The target is 1,4-dihydroxy-2-naphthoyl-CoA hydrolase from Cyanobacteriota: MMIYYRTVRLGDTDAAGVVYFATALSICHEAYEASLEQAYINLRKFFNDPEQAIPIVHGEIDFFRPLFCGEKLEIHLLARQLKDSEFEIEYQIFKGSSEGEKAARALTRHVCINPISRQRSRLPDLMVQWLARINTTESERLY

The starting binder is an antibody Fv: VH: QVQLQESGPGLVKPSETLSLTCTVSGFSIIGEDWHWVRQAPGKGLEWLGVIYYNGGTDYNTPFTSRLTISVDTSKNQFSLKLSSVTAADTAVYYCAREFFGFFDHWGQGTLVTVSS VL: EIVLTQSPDFQSVTPKEKVTITCRASQSVGTSLHWYQQKPDQSPKLLIKHVNNLHSGIPSRFSGSGSGTDFTLTINSLEAEDAATYYCQQGKQLPFTFGQGTKLEIK

The two are predicted to dock like this:
């Protein structure tokens, strides 16, 4: 399983000095991007592919504890294929390690489409391979 | 150190309600999904149900009419109640933490015997 | 409900030998297949999560493989302390289910 290691930056915090919800989802997306890169997926090609797009169609987050500048985070990811065209990613955000305090949980749902017709299409083989790798790879530090 | 500990009566009479509590120490139960699993003597493991981080529950089909799982965040505990018990409910009962579909922490288990 | 069938039910093995335990699911569980060790009068202990991810503190002689419906737990160079009952578990869908168990004994 993939773990993304991230230190909370000053710019991640709001006027109250804590990470707000939109930034927390953006940090989860950093973890998703890092996992794609670790699987040797070129992000520029991936996010700009004219023949397939994999938009996020649902996102949710629940907060349990505030996050402050300078705190070291572990973001644990699990991806599940739901259909031939669809997967979800669950994120769990910890202060320190998974034995520490859980600060938040998030979930995103992703759908593969043809960007011209806007109809669902089958996940490409590189994404099926990524789905297999992200869940079964031993914990590697993603930075 | 994270520890889970089951507690409750070891003997319950038929037709009564089996009631167990899992006490969590070393971290907060907030934000986690908590499960009950049982094991009849000499048998395998049987999943009973879950209480989710948001208070929702799901129960294994044979138990939907008899099982209640609840949480008390102020005591850092969650509980199981199984009504109308029979001898078939004699088992070791485990509480467990789920993490991404697997159980990484288990209580030590408590034997509950259903007998007159 | 997803039924998990383990093979064998029981195996008596010599120390230092390789042991293979299989788990077959009645339908695909993807990579949501996990392995536990249970010694007499003890709770289950997580060994391997998501097919082949070794849990923290578990010796490297344990390994897992497979996908979909067919999975394998391997113990390379069996040690006396490995005498236990082993369970597979699927976490793909509720109800979560366990295999019937494989008991290993040392000759």
């Amino acid at each position: 399983m993939m773990i993304y290691y991230r230190t909370v930056r000053l710019g991640d915090t709001d006027a109250a000095g804590v990470v707000y919800f939109a930034t927390a989802l953006s940090i989860c997306h950093e973890a998703y991007e890092a996992s794609l890169e670790q699987a040797y997926i070129n992000l520029r090609k991936f996010f700009n592919d004219p023949e397939q797009a994999i938009p996020i169609v649902h996102g949710e987050i629940d907060f349990f504890r505030p996050l402050f500048c300078g705190e070291k985070l572990e973001i644990h990811l699990l991806a599940r294929q739901l259909k031939d065209s669809e997967f979800e990613i669950e994120y769990q955000i910890f202060k320190g390690s998974s034995e520490g305090e859980k600060a938040a949980r998030a979930l995103t749902r992703h759908v593969c489409i043809n960007p011209i017709s806007r109809q669902r299409s089958r996940l490409p083989d590189l994404m099926v391979q990524w789905l297999a790798r992200i869940n079964t790879t031993e914990s590697e530090r993603l930075y | 150190q994270v520890q889970l500990q089951e507690s409750g009566p070891g003997l319950v009479k038929p037709s009564e309600t089996l009631s167990l509590t899992c006490t969590v120490s070393g971290f907060s139960i907030i934000g986690e999904d908590w499960h009950w699993v049982r094991q009849a003597p000499g048998k395998g493991l049987e999943w009973l149900g879950v209480i989710y981080y948001n208070g929702g529950t799901d129960y294994n089909t044979p138990f939907t009419s008899r099982l209640t799982i609840s949480v008390d965040t102020s005591k850092n505990q969650f509980s199981l109640k199984l009504s109308s018990v029979t001898a078939a409910d004699t088992a070791v009962y485990y509480c467990a933490r789920e993490f991404f579909g697997f159980f990484d922490h288990w209580g030590q288990g408590t034997l509950v015997t259903v007998s007159s | 409900e997803i039924v998990l069938t383990q093979s064998p039910d029981f195996q008596s093995v010599t120390p230092k030998e390789k042991v293979t335990i299989t788990c077959r699911a009645s339908q695909s569980v993807g990579t949501s297949l996990h392995w536990y060790q249970q010694k007499p009068d003890q709770s289950p202990k997580l060994l391997i999560k998501h097919v082949n991810n070794l849990h923290s503190g578990i010796p490297s002689r344990f390994s897992g493989s497979g996908s979909g419906t067919d999975f394998t737990l391997t113990i390379n160079s069996l040690e006396a302390e490995d005498a236990a009952t082993y369970y597979c578990q699927q976490g793909k869908q509720l109800p979560f289910t366990f295999g019937q168990g494989t008991k290993l004994e040392i000759k």

H: and L: mark the antibody's heavy and light chains, and unprefixed residues belong to the target. Numbering is sequential along each chain. All structures and outcomes here come from computation, not experiment.

The site has a largely nonpolar patch around Met1, His76, Leu78 and Phe94, covered by CDR-H3. CDR-H1 meets the basic Lys102 and Arg105, CDR-H2 meets Asp62 and Phe64, and the light chain rests against helical Asn135 and Thr136. Each variant is made from the best design so far, called the template, and compared with it.

## Variant 1

In H:Glu32→Trp/H:Asp33→Gln/H:Phe100→Asn/L:Leu54→Arg, the two original acids form salt bridges with Lys102 and Arg105, respectively. H:Phe100 lies against Met1, His76, Leu78, Glu90 and Gln92, while L:Leu54 only grazes Glu138.

Bearing these substitutions, the binder is predicted to bind far less strongly. No reliable pose emerges. Losing both salt bridges and a well-packed ring is a plausible cause, though no single mutation can be blamed.

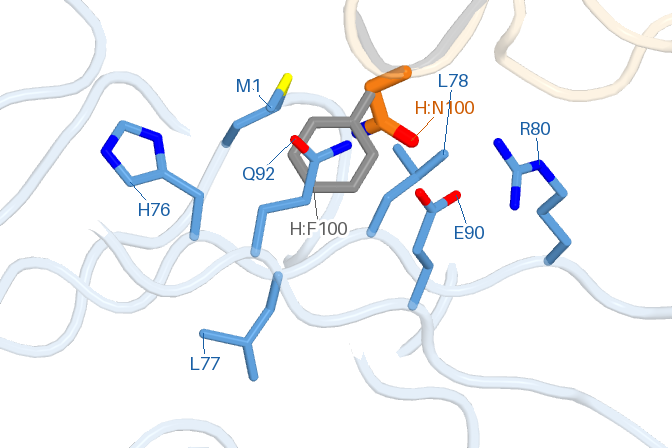
H:Phe100→Asn is overlaid on the template's pose near Met1, His76 and Leu78, with the old side chain gray, the new one orange and target residues blue. Each close-up shows one of several predicted models, with close polar atoms joined by dashes; only those that persist from model to model count as bonds in the text.

## Variant 2

The mutations are H:Gly31→Ser/H:Asp33→Thr/H:Tyr53→Ile/H:Phe99→Ser. The glycine backbone hydrogen-bonds to Lys102 and Arg105, and the aspartate pairs with Arg105. The tyrosine hydrogen-bonds to Asp62 and leans on Phe64 and Arg105, while the phenylalanine touches His76, Gln92, Phe94 and Ser98.

Once these are in place, the modelled binder holds far more loosely, with no dependable placement. The smaller side chains probably cannot cover what the two rings did, although the CDR-H1 changes may also contribute.

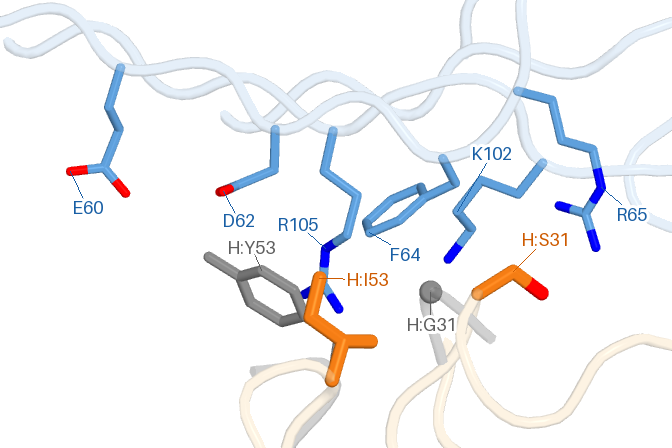
H:Tyr53→Ile/H:Gly31→Ser is overlaid on the template's pose near Asp62, Phe64, Lys102 and Arg105.

## Variant 3

H:Asn54→Arg replaces a CDR-H2 residue that has no steady contact with the target.

The mutation is computed to be highly favorable for binding. The arginine forms salt bridges with Glu60 and Asp62, so its length and positive charge appear to suit this acidic pair. This variant becomes the template.

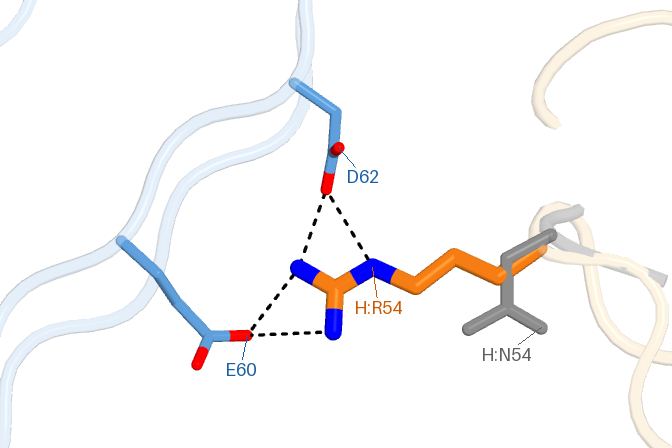
H:Asn54→Arg is shown with Glu60 and Asp62.

## Variant 4

H:Tyr53→Phe/H:Arg54→Lys/H:Phe100→Glu/L:Asn52→Asp alters, in order, residues contacting Asp62, the acidic pair, the Leu78 patch and Thr136.

What this does, basically, is sharply reduce predicted binding. The pose becomes uncertain. Likely costs include putting a carboxylate against nonpolar surface and removing the tyrosine hydroxyl, but their effects are not separated.

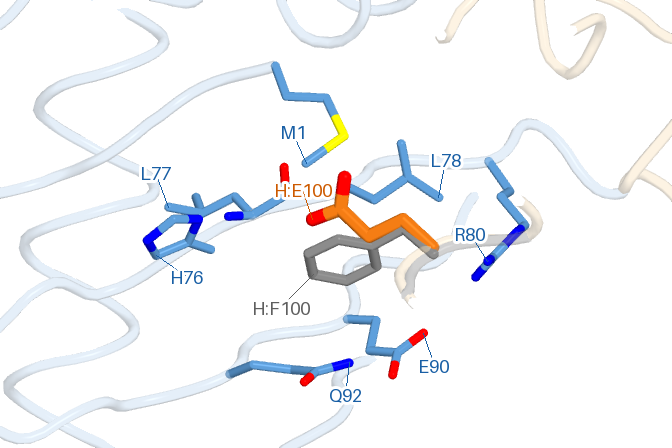
H:Phe100→Glu is overlaid on the template's pose near Met1, Leu78 and Glu90.

## Variant 5

H:Tyr53→Glu/H:Arg54→Tyr/H:Phe99→Ser/H:Phe100→Arg replaces both CDR-H2 partners of Asp62 and two CDR-H3 rings on the nonpolar patch.

With these substitutions, the binder is expected to bind much less strongly, and it cannot be placed with confidence. Plausibly, the new glutamate repels the acidic pair while CDR-H3 loses hydrophobic packing.

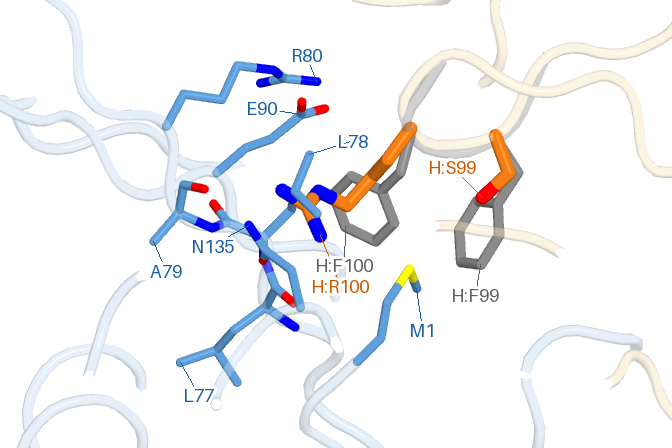
H:Phe100→Arg/H:Phe99→Ser is overlaid on the template's pose near Met1, Leu78 and Arg80.

## Variant 6

H:Phe100→Met changes only the ring that touches Met1, His76, Leu77, Leu78, Glu90 and Gln92.

Once methionine is introduced, predicted binding is far looser, again without a trustworthy pose. In this template, a flexible hydrophobic chain apparently cannot stand in for the rigid ring.

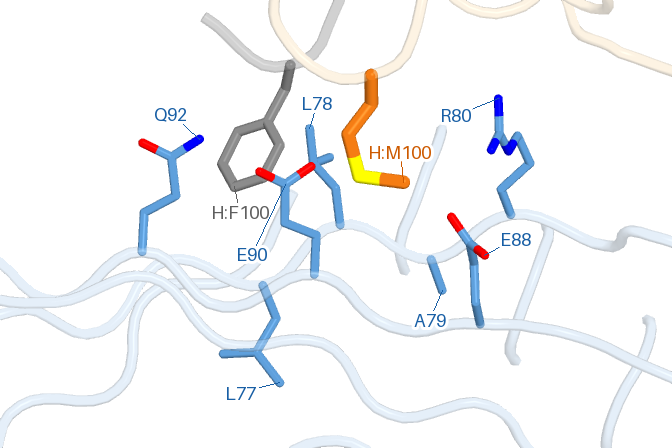
H:Phe100→Met is shown with Leu77, Leu78, Glu90 and Gln92.

## Variant 7

L:Lys92→Glu reverses the charge of a CDR-L3 residue with no stable target contact.

The reversal is predicted to be favorable for binding. The glutamate forms a salt bridge with Arg80, and L:Asn53 gains a hydrogen bond to the Thr136 backbone. An acid probably suits a neighborhood where lysine faced another positive charge. This is the new template.

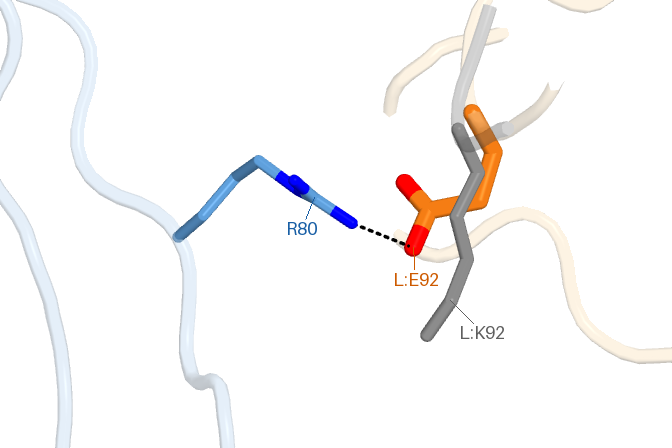
L:Lys92→Glu is shown with Arg80.

## Variant 8

In H:Trp34→Leu/H:Phe100→Met/H:Gly101→Arg/L:Gly30→Arg, only the phenylalanine, on the Leu78 patch, starts with steady target contacts.

What the combination does is boost computed binding, and it becomes the template. H:Met100 keeps the ring's partners except Glu90. H:Arg101 lies against Leu78 and Arg80 despite the like charge, and L:Arg30 reaches Gln81. Elsewhere, L:His50 trades Leu78 for Asn135, and Glu99 loses both a hydrogen bond to H:His105 and a close approach by the like-charged H:Asp104.

The added contacts may explain why methionine is now tolerated, but no one mutation earns the credit.

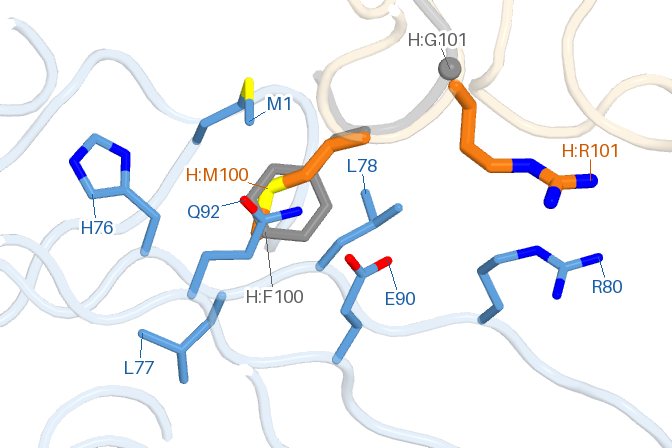
H:Phe100→Met/H:Gly101→Arg is shown with Met1, His76, Leu78 and Arg80.

## Variant 9

H:Met100→Phe restores the ring where methionine touches Met1, His76, Leu77, Leu78 and Gln92.

Bearing this substitution, the binder has about the same predicted strength. Contact with Glu90 returns, as does that of L:His50 with Leu78. Methionine itself is therefore unlikely to explain the gain in variant 8, which remains the template.

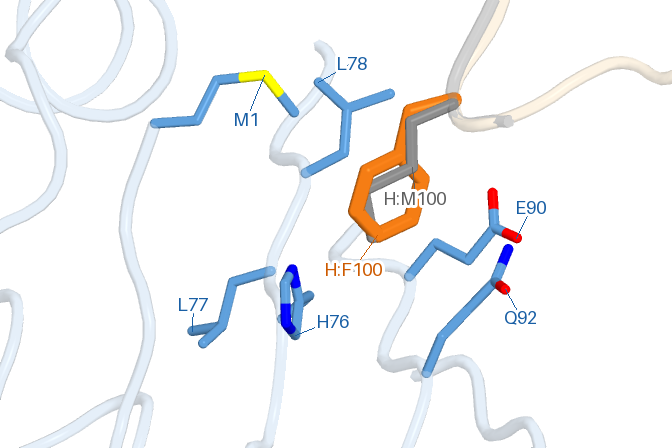
H:Met100→Phe is shown with Met1, His76, Leu78 and Glu90.

## Variant 10

Of the residues replaced in L:Leu33→Val/L:Asn52→Ser/L:His55→Asn/L:Phe96→Trp, only L:Asn52 consistently meets the target, resting on Thr136 and hydrogen-bonding to its backbone.

Once these changes are made, the modelled binder binds much as before. Serine keeps the hydrogen bond, and the other three still make no steady contact. Gains elsewhere, including a salt bridge from L:Glu92 to Arg80, bring no net benefit.

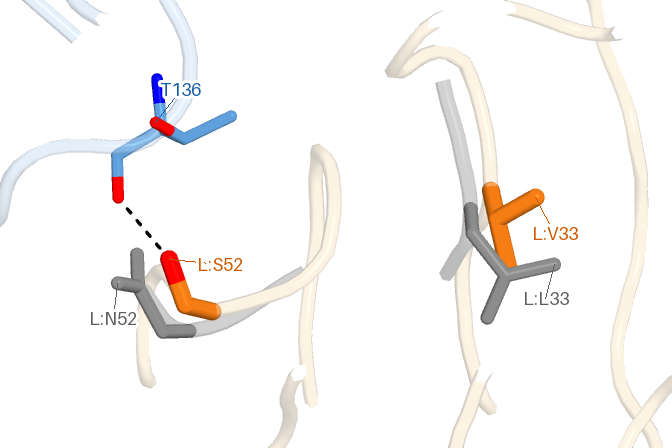
L:Asn52→Ser/L:Leu33→Val is shown with Thr136.

## Variant 11

The mutations are H:Met100→Leu/L:Val51→Ile/L:Asn52→Ser/L:His55→Asn. The methionine covers the Leu78 patch, the valine and asparagine touch Thr136, and the histidine has no regular partner.

The set is neutral for predicted binding. Leucine loses His76 and Leu77 but gains Glu90, while isoleucine and serine both still meet Thr136. These conservative exchanges seem to preserve enough of the interface.

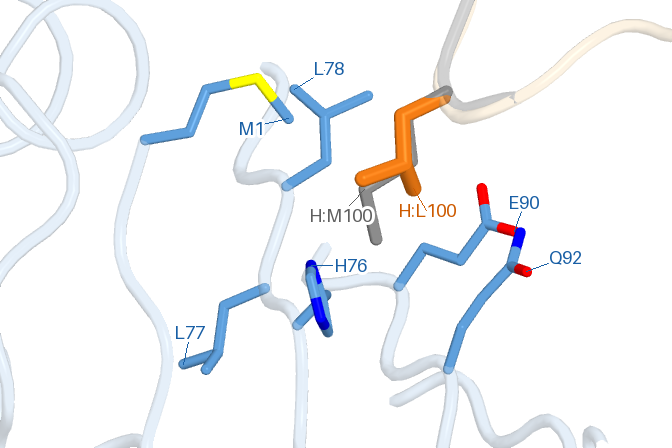
H:Met100→Leu is shown with Met1, Leu78, Glu90 and Gln92.

## Variant 12

H:Arg54→Lys exchanges the residue that bridges Glu60 and Asp62.

What this does, basically, is leave computed binding as it was. Lysine makes both salt bridges, suggesting that a long cationic side chain is what matters. It also makes this mutation an unlikely cause of the loss in variant 4.

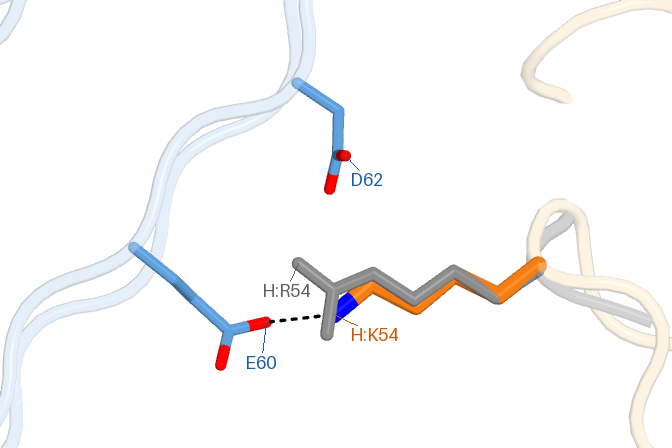
H:Arg54→Lys is shown with Glu60 and Asp62.

## Variant 13

L:Lys49→Trp changes a framework residue resting against Met1.

Bearing tryptophan, the binder is expected to bind with essentially unchanged strength. The ring touches Met1, but H:Phe102 and L:His50 no longer do. New contacts, including those of L:Asn53 with Thr136 and Thr137, may offset these losses.

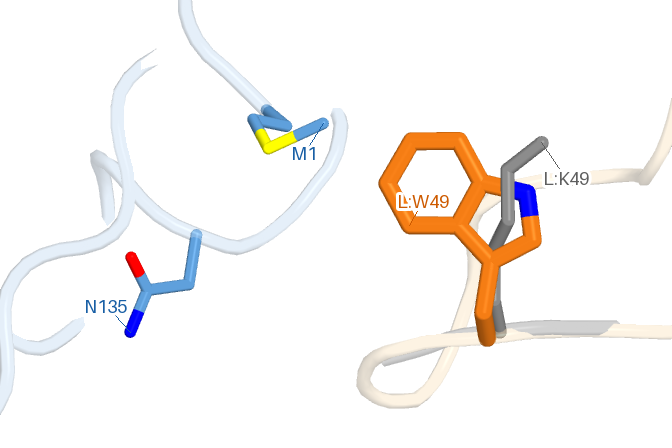
L:Lys49→Trp is shown with Met1 and Asn135.

## Variant 14

H:Arg101→Glu reverses the charge of the residue lying against Leu78 and Arg80.

With glutamate in place, predicted binding is about as before. The packing persists and a salt bridge to Arg80 replaces the like-charge pairing, while L:Glu92 loses its backbone hydrogen bond to Arg80. The contacts do not clearly explain why the better charge match gains nothing.

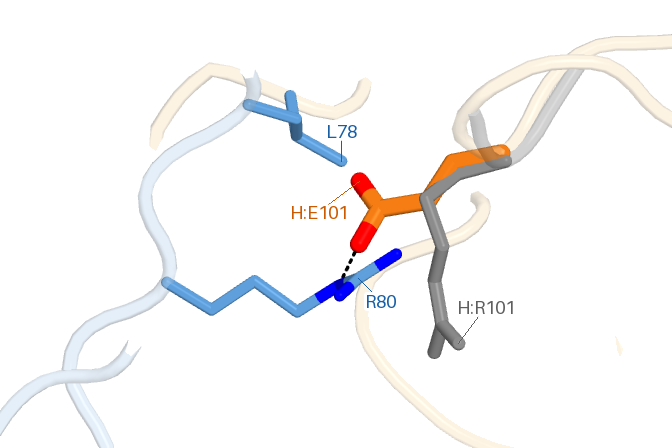
H:Arg101→Glu is shown with Leu78 and Arg80.

## Variant 15

L:Asn52→Ser, now alone, shortens a residue that both packs against Thr136 and hydrogen-bonds to its backbone.

The mutation is computed to be neutral for binding. The hydrogen bond survives without the packing, which therefore seems dispensable, in line with variants 10 and 11.

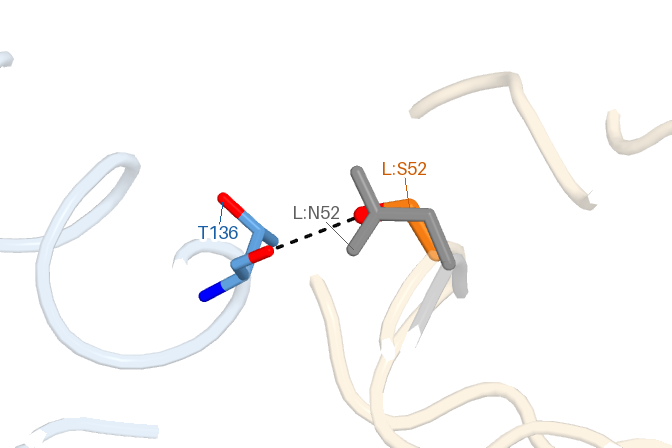
L:Asn52→Ser is shown with Thr136.

## Variant 16

L:Glu92→Gln removes a charge while keeping the shape. In the template, still variant 8, this glutamate's steady contact is a backbone hydrogen bond to Arg80.

What the mutation does is reduce predicted binding. The backbone bond remains, so the likely loss is electrostatic attraction to Arg80, which can act without a persistent salt bridge.

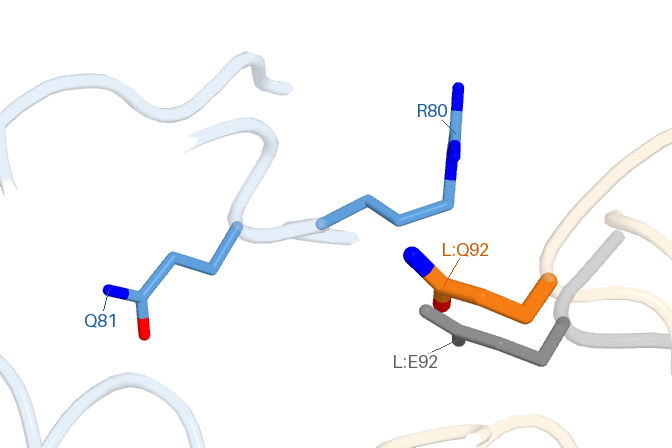
L:Glu92→Gln is shown with Arg80 and Gln81.

## Variant 17

L:Glu92→Tyr puts an aromatic ring at the same position, whose backbone bonds to Arg80.

Bearing tyrosine, the modelled binder binds less strongly. The backbone bond again survives, though L:Lys49 leaves Met1 and L:His50 leaves Asn135. Lysine, glutamine and tyrosine all fare worse than glutamate here, which points to the negative charge.

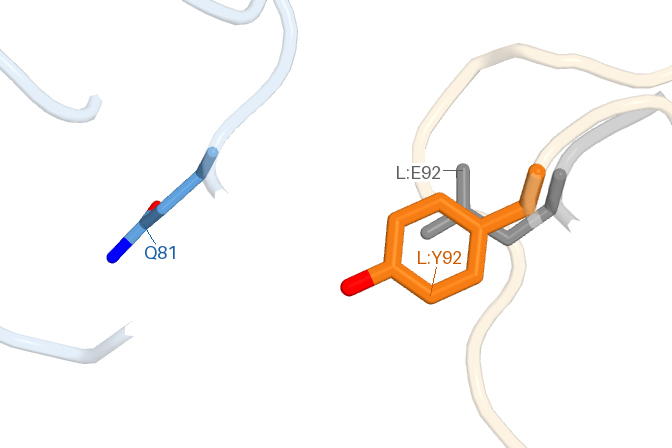
L:Glu92→Tyr is shown with Gln81.

## What the target wants

The best design is variant 8, predicted to bind far better than the start and with a confidently modelled interface. It carries H:Trp34→Leu/H:Asn54→Arg/H:Phe100→Met/H:Gly101→Arg/L:Gly30→Arg/L:Lys92→Glu.

Its sequence is: VH: QVQLQESGPGLVKPSETLSLTCTVSGFSIIGEDLHWVRQAPGKGLEWLGVIYYRGGTDYNTPFTSRLTISVDTSKNQFSLKLSSVTAADTAVYYCAREFMRFFDHWGQGTLVTVSS VL: EIVLTQSPDFQSVTPKEKVTITCRASQSVRTSLHWYQQKPDQSPKLLIKHVNNLHSGIPSRFSGSGSGTDFTLTINSLEAEDAATYYCQQGEQLPFTFGQGTKLEIK

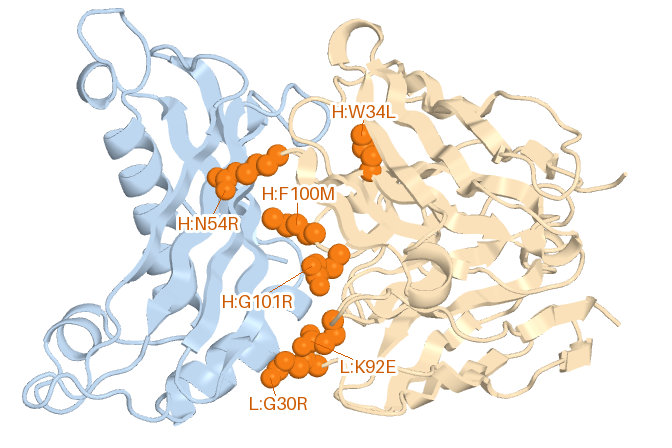
The final complex is shown with the target pale blue, the binder pale orange and the side chains that differ from the start as orange spheres.

The predictions favor hydrophobic packing supported by matched charges. The clearest preferences are arginine or lysine at H:54, facing Glu60 and Asp62, and glutamate at L:92, near Arg80. At H:100 they favor a large nonpolar side chain on the Leu78 patch. Phenylalanine serves in both settings tested, whereas methionine is tolerated only alongside the other changes of variant 8, a setting that also accepts leucine. There is more freedom at H:101, L:49 and L:52.

The predictions also favor keeping the rings of H:Tyr53 and H:Phe99 and the CDR-H1 acids facing Lys102 and Arg105, although these were changed only in groups. They argue against polar or charged residues at H:100, losing the acid at L:92, and removing several established contacts at once.